Tuning a minibinder against Gll0863

The starting design is a 64-residue helical minibinder with no reliably modelled placement on its target, the bacterial protein Gll0863.

Target sequence: MHRPWSILAAGLWLAGLGAFASPGGSHSETPFLQAMEDMHRAMAALPAGGDTDRDFAGLMLLHHRGAIDMARAQLLHGKDPALRRLAQEIVIEQQAEIELMRLWLARQR

Starting design: DDYIEWIARRFIRVYERRPEEDDMGFNPESMRRAFRELIRQLVTDEEMAERGQAFVDDYLRRRQ

Folding the sequences together gives this model.
């Protein structure tokens, strides 16, 4: 006597999978766009301004971090000797300037 | 021409050209930290990074 194979409808399923987190979309994979996005996110987290010196130091510090990220991308992927030398100098000089701005900010009340 | 020495000499020159005001507080420890971060940005060879840091540390020791 055959029993009907009342399978448990293993219908599980996969509802969670229907939501395809398909990639898609954005083409912000280039390192330059990534550096700009990171910089904008950090700038959006800064407190509201109101003092020119404090705003300069805070915003320029974040700008320099983005510029260094771009220069490192030039060093990693770029081929032109003049731009590669410029990128090296950008990293060296702006890292020192970042520290200056960081020290200035730390001394403010 | 030693690449890490070129990096270190350029960094020292930039740091020395800062407008020196006592109220900004030149700080040898901050210079060491900034150079360490610079090395992380430019150099992946750990032995070269150590030589660069030693170069800057030696400069700071002689400047005192």
């Amino acid at each position: 006597m055959h029993r009907p194979w009342s399978i448990l409808a293993a219908g599980l399923w996969l509802a969670g999978l229907g939501a395809f987190a398909s990639p898609g979309g954005s083409h912000s994979e280039t390192p330059f766009l990534q550096a700009m996005e990171d910089m904008h996110r950090a700038m959006a987290a800064l407190p509201a301004g109101g003092d020119t010196d404090r705003d300069f130091a805070g915003l320029m510090l974040l700008h320099h971090r983005g510029a260094i990220d771009m220069a490192r991308a030039q060093l990693l992927h770029g081929k032109d000797p003049a731009l590669r030398r410029l990128a090296q100098e950008i990293v060296i000089e702006q890292q020192a300037e970042i520290e200056l701005m960081r020290l200035w900010l730390a001394r403010q009340r | 021409d030693d690449y890490i020495e070129w990096i270190a000499r350029r960094f020292i020159r930039v740091y020395e050209r800062r407008p020196e005001e006592d109220d900004m507080g030149f700080n040898p420890e901050s210079m060491r930290r900034a150079f360490r971060e610079l090395i992380r940005q430019l150099v992946t060879d750990e032995e070269m990074a150590e030589r660069g840091q030693a170069f800057v540390d030696d400069y700071l020791r002689r400047r005192q």

Every structure here, and every gain, loss or tie, is a computed estimate rather than a measurement. Each trial mutates the current lead, initially the starting design. Mutated residues are the binder's, and the partners they touch are the target's.

1. Tyrosine 15 to phenylalanine and arginine 18 to leucine alter helix 1, which has no assignable contacts yet. Is this variant a stronger binder? Prediction: yes, stronger, and it becomes the current lead. Phe15 settles against target Ala96, Glu99 and Leu100, and Leu18 against Leu100. Shedding a hydroxyl and a charge probably suits this largely nonpolar patch.

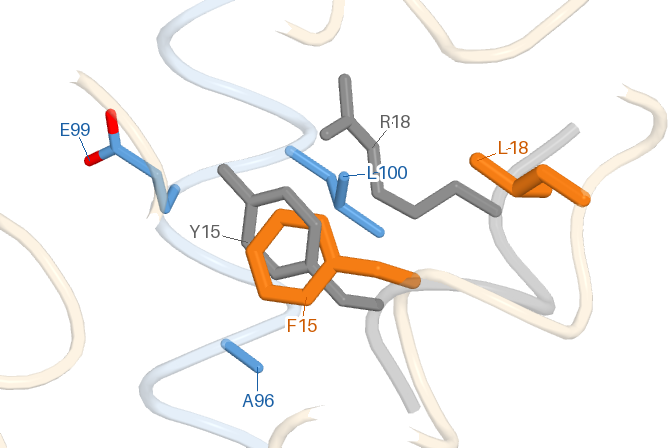
Tyrosine 15 to phenylalanine and arginine 18 to leucine near target Ala96, Glu99 and Leu100, with old side chains gray, new ones orange and target residues blue. Each close-up shows one of several predicted models, with close polar atoms joined by dashes; the text follows the consensus of the predictions, so the two can differ.

2. Leucine 42 to tryptophan enlarges a helix 2 residue touching target Val91 and Ile92. How does this affect the bound state? Prediction: it is essentially unaltered, so the lead stays. Trp42 meets target Leu14, Arg72 and Val91, with a backbone hydrogen bond to Leu14. Losses elsewhere, including binder Glu37's contact with Gln95, may offset these gains.

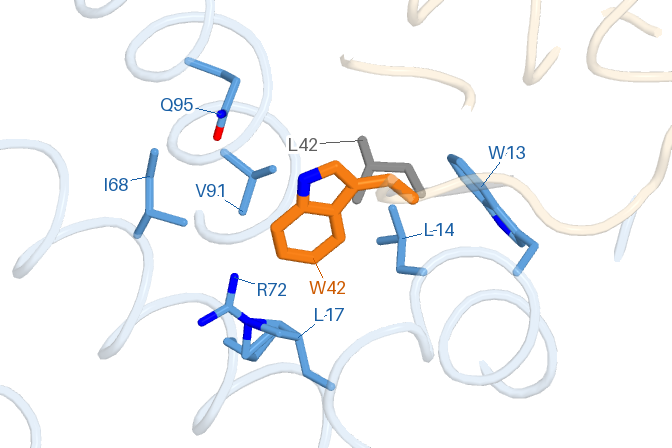
Leucine 42 to tryptophan near target Leu14, Arg72 and Val91.

3. Methionine 24 to glutamate replaces a loop residue resting on target Leu100 and Trp104, while asparagine 27 to serine changes one without steady contacts. Do they compromise binding? Prediction: yes, and the pair is dropped. The variant has no dependable placement, so contacts cannot say which mutation is responsible.

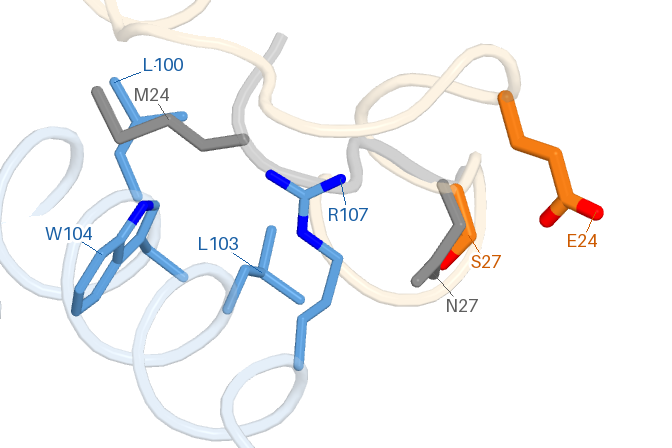
Methionine 24 to glutamate and asparagine 27 to serine, overlaid near target Leu100, Trp104 and Arg107.

4. Valine 14 to leucine enlarges a helix 1 residue against target Glu93 and Ala96, and alanine 34 to tyrosine a helix 2 residue against Glu99. Has binding improved? Prediction: no, it declines sharply, and neither is kept. The binder no longer docks convincingly, perhaps because one or both sites lack room.

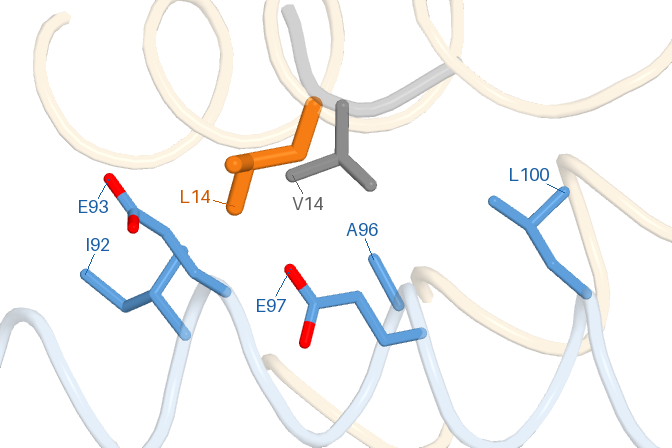
Valine 14 to leucine, overlaid near target Ile92, Glu93 and Ala96.

5. Proline 19 to leucine and aspartate 22 to histidine change helix 1 residues without steady contacts. With them come methionine 24 to glutamate, beside target Leu100 and Trp104, and serine 30 to alanine, where the serine touches Leu103 and hydrogen-bonds to Glu99. Is this variant stronger? Prediction: yes, much stronger, and all four are kept.

The binder shifts. Leu19 grazes target Leu100 and Leu103, His22 and Glu24 meet Leu100, and Glu24 forms a salt bridge with Arg107. Ala30 retains both neighbours without the hydrogen bond. Charge pairing and removing a helix-disrupting proline may help, but credit cannot be divided. Glu24 also appeared in trial 3, so its context evidently matters.

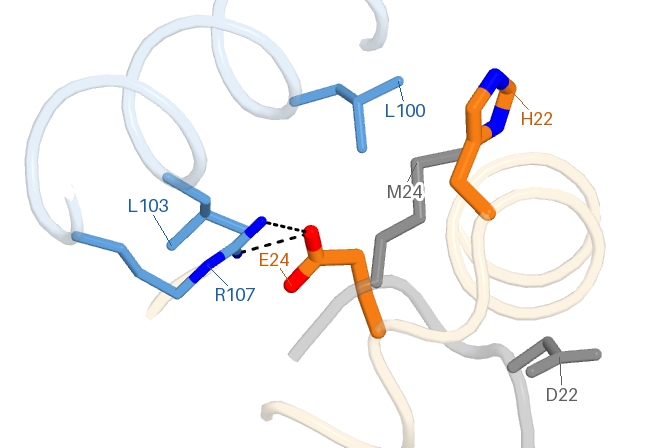
Methionine 24 to glutamate and aspartate 22 to histidine near target Leu100, Leu103 and Arg107.

6. Phenylalanine 11 to leucine removes a helix 1 ring lying against target Ile92 and Ala96. What happens to the bound state? Prediction: it is greatly destabilised, so Phe11 stays. Leucine reaches the same partners, leaving the loss unexplained by contacts. The ring may fill the space better or brace the binder's own core.

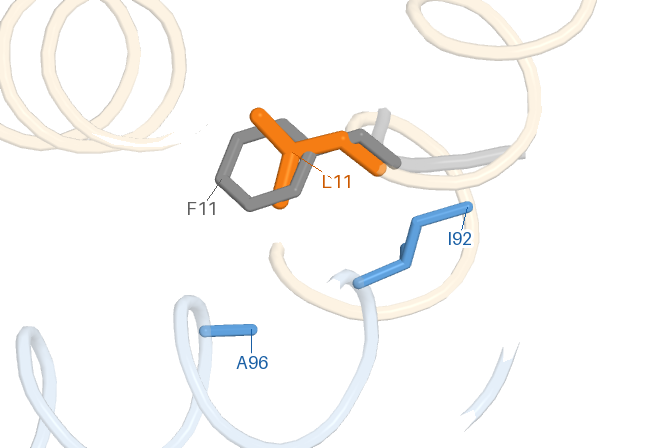
Phenylalanine 11 to leucine near target Ile92 and Ala96.

7. Glutamine 41 to valine changes a helix 2 residue that touches target Ile68 and Arg72, with a backbone hydrogen bond to the latter. Is binding compromised? Prediction: no, it strengthens, and Val41 joins the lead. Valine preserves those interactions and adds target Val91, while binder Tyr3 and Ile7 reach Gln88. A compact hydrophobic group probably suits the space between Ile68 and Val91 better than a polar amide.

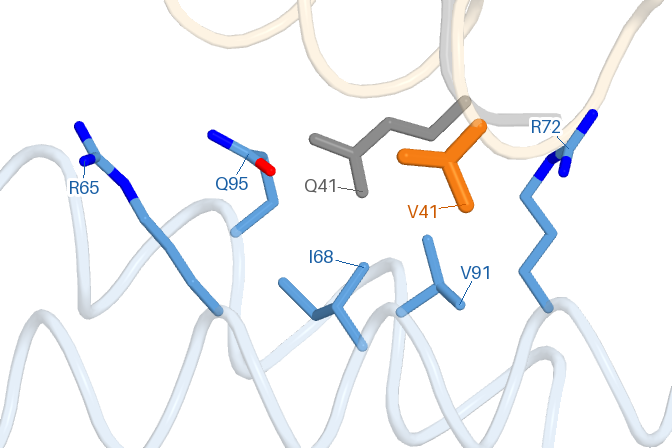
Glutamine 41 to valine near target Ile68, Arg72 and Val91.

8. Histidine 22 to isoleucine and leucine 42 to valine alter residues touching target Leu100 and Val91, respectively. Does this version bind better? Prediction: no, far worse, and it is discarded. Both partners remain and Ile22 gains a backbone hydrogen bond to target Arg107, but the binder shifts, separating its Phe11 from Ile92 and its Glu24 from Leu100. That rearrangement may outweigh the local gain.

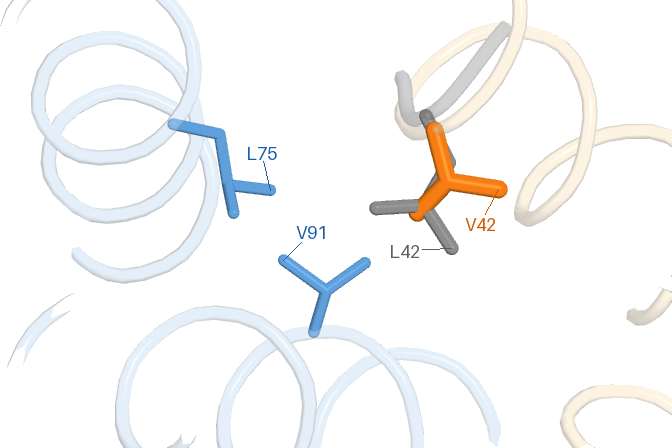
Leucine 42 to valine near target Leu75 and Val91.

9. In helix 2, methionine 31 to leucine changes a residue without steady contacts, and leucine 38 to alanine trims one touching target Val91, Ile92 and Gln95. Is the variant stronger? Prediction: yes, and both are carried forward. Leu31 still has no partner and Ala38 keeps only Gln95, but binder Glu37 gains Gln95 and Leu42 gains Gln88, which Tyr3 and Ile7 release. Less bulk may let the helix seat better, though Leu31 could contribute internally.

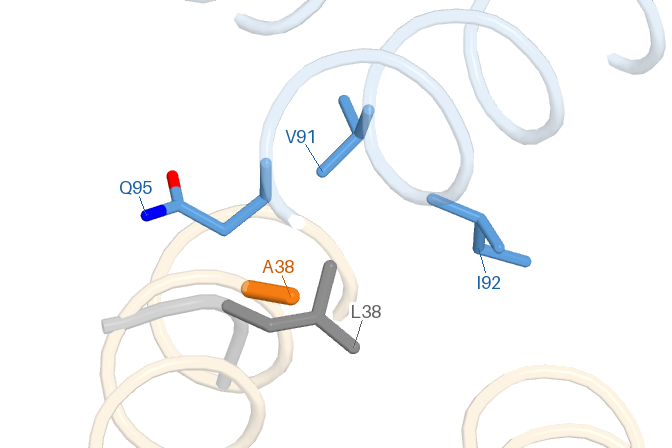
Leucine 38 to alanine near target Val91, Ile92 and Gln95.

10. Glutamate 24 to isoleucine replaces the residue touching target Leu100 and paired with Arg107. Valine 41 to alanine shrinks the one against Ile68, Arg72 and Val91. How does the bound state respond? Prediction: it is severely destabilised, and the lead stands. No trustworthy placement remains. Losing the salt bridge, the hydrophobic filling or both could be responsible.

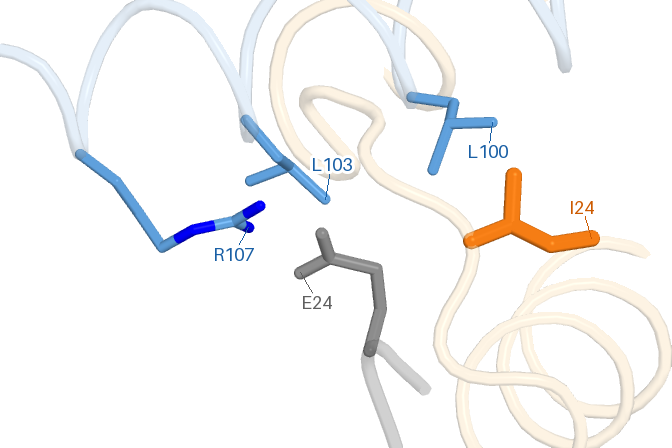
Glutamate 24 to isoleucine, overlaid near target Leu100, Leu103 and Arg107.

11. Arginine 36 to serine in helix 2 and valine 43 to isoleucine in the following loop change residues without steady target contacts. Does binding suffer? Prediction: no, it is intact but no better, so neither is adopted. Both replacements also stay clear of the target, which probably explains the tie.

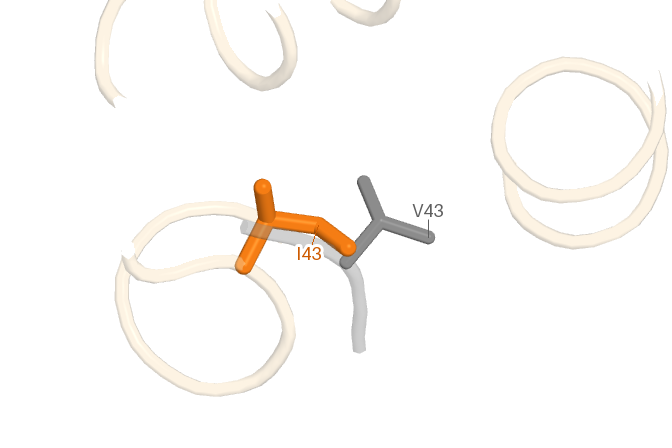
Valine 43 to isoleucine, with no target residue close enough to draw.

12. Alanine 30 to proline and alanine 34 to phenylalanine alter residues against target Glu99, the first also touching Leu103. They accompany leucine 42 to valine, beside Gln88 and Val91, and glutamate 46 to aspartate, without steady contacts in helix 3. Has binding improved? Prediction: no, it falls steeply, and all are dropped. The placement becomes uncertain. Proline could distort helix 2 and phenylalanine could crowd it, but neither is tested alone.

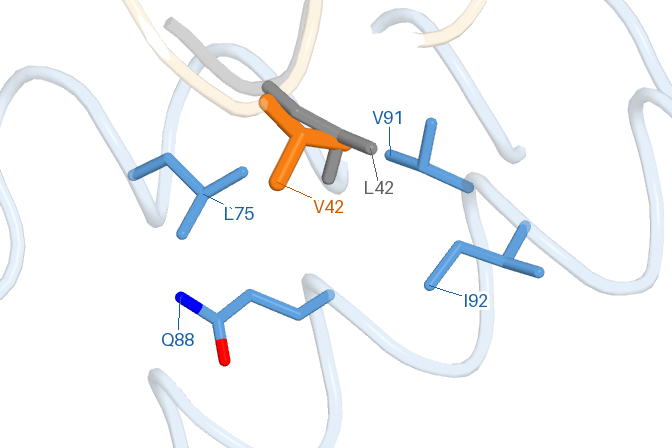
Leucine 42 to valine near target Gln88, Val91 and Ile92.

13. Isoleucine 7 to valine shortens a helix 1 residue now without steady contacts, and asparagine 27 to serine one that brushes target Leu103. Is this a stronger binder? Prediction: no, weaker, and the lead holds. Neither replacement has a steady partner, while binder Trp6 gains Ile92 and Leu18 loses Leu100. The cost may be indirect. Both variants containing Ser27 decline, though always with another mutation present.

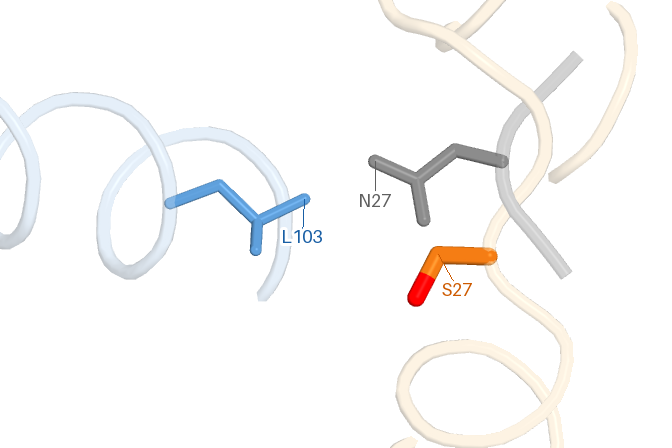
Asparagine 27 to serine near target Leu103.

14. Valine 43 to isoleucine now comes alone, at a loop position with no steady partner. What is its impact on the bound state? Prediction: essentially none, so Val43 stays. The extra carbon finds no target contact, consistent with trial 11.

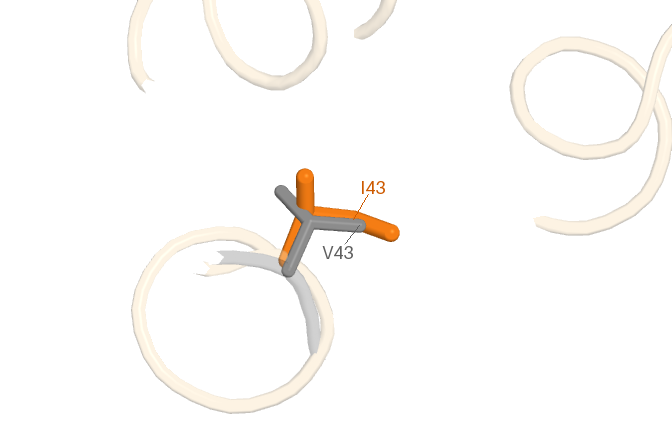
Valine 43 to isoleucine, with no target residue within drawing range.

15. Leucine 18 to asparagine changes a residue against target Ala96, Glu97 and Leu100, and glutamate 46 to arginine reverses a charge without steady contacts. Is binding compromised? Prediction: yes, and both are set aside. Asn18 only skims those three partners, and Arg46 finds none. Lost hydrophobic contact is the likelier cause, echoing trial 1.

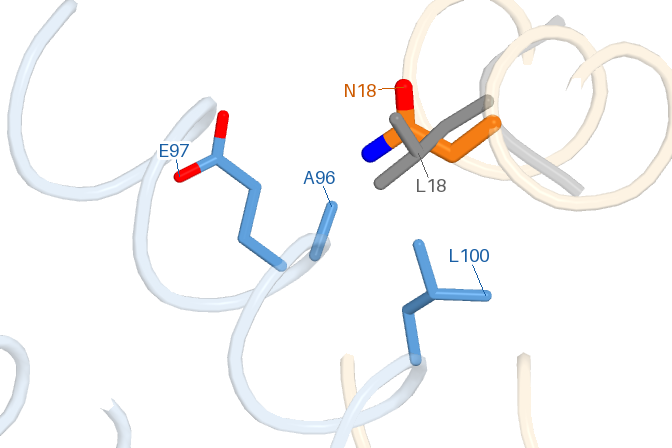
Leucine 18 to asparagine near target Ala96, Glu97 and Leu100.

16. Leucine 19 to alanine trims a residue grazing target Leu100 and Leu103, while alanine 38 to leucine enlarges one touching Gln95. Is binding better than the lead's? Prediction: no, much worse, and neither is kept. Ala19 brushes only Leu100. Leu38 regains target Val91 and Ile92, but binder Phe11 loses Ile92, Leu18 loses Glu97 and Leu42 loses Gln88. As trial 9 suggests, bulk at 38 may displace other contacts, although Ala19 could share the blame.

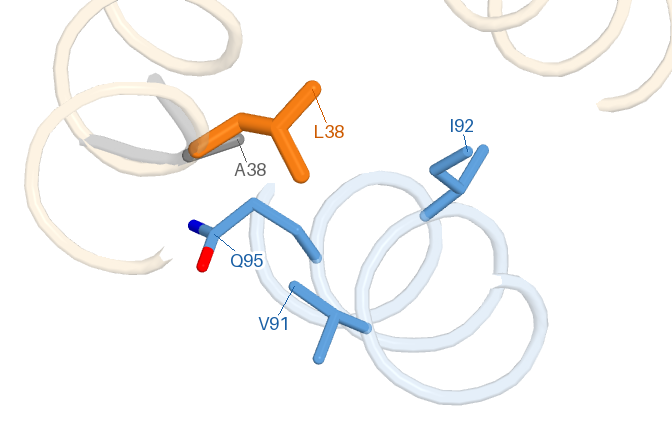
Alanine 38 to leucine near target Val91, Ile92 and Gln95.

The best design overall comes from trial 9 and includes the mutations of trials 1, 5 and 7. It is predicted to bind far better than the start, with a confidently modelled interface.

Final design: DDYIEWIARRFIRVFERLLEEHDEGFNPEALRRAFREAIRVLVTDEEMAERGQAFVDDYLRRRQ

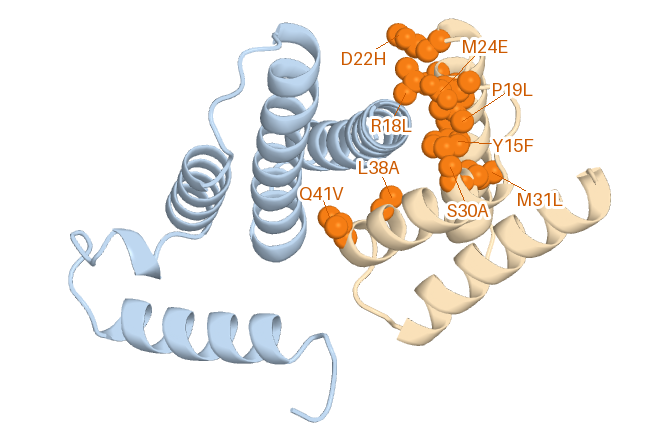
The final complex, with the target pale blue, the binder pale orange and side chains that differ from the start as orange spheres.

The predictions favor two binder helices lying along the target's helical stretch from Gln88 to Arg107. Helix 1 supplies hydrophobic side chains: Phe11 and Val14 at target Ile92, Phe15 at Ala96, and Leu18 at Leu100, which His22 also covers. Helix 2 seems to need small residues at 30, 34 and 38, facing target Leu103, Glu99 and Gln95, followed by hydrophobic Val41 and Leu42 around Val91.

Polar partners complete the modelled interface. Binder Arg10, Glu24 and Arg33 form salt bridges with target Glu89, Arg107 and Glu99, respectively, and binder Tyr3 hydrogen-bonds to Gln88.

The predictions argue most directly against leucine at 11 and glutamine at 41. More tentatively, since these mutations come in groups, they discourage polar residues at 18, extra bulk at 14, 34 or 38, proline at 30, shrinking 41 or 42, and giving up the salt bridge at 24.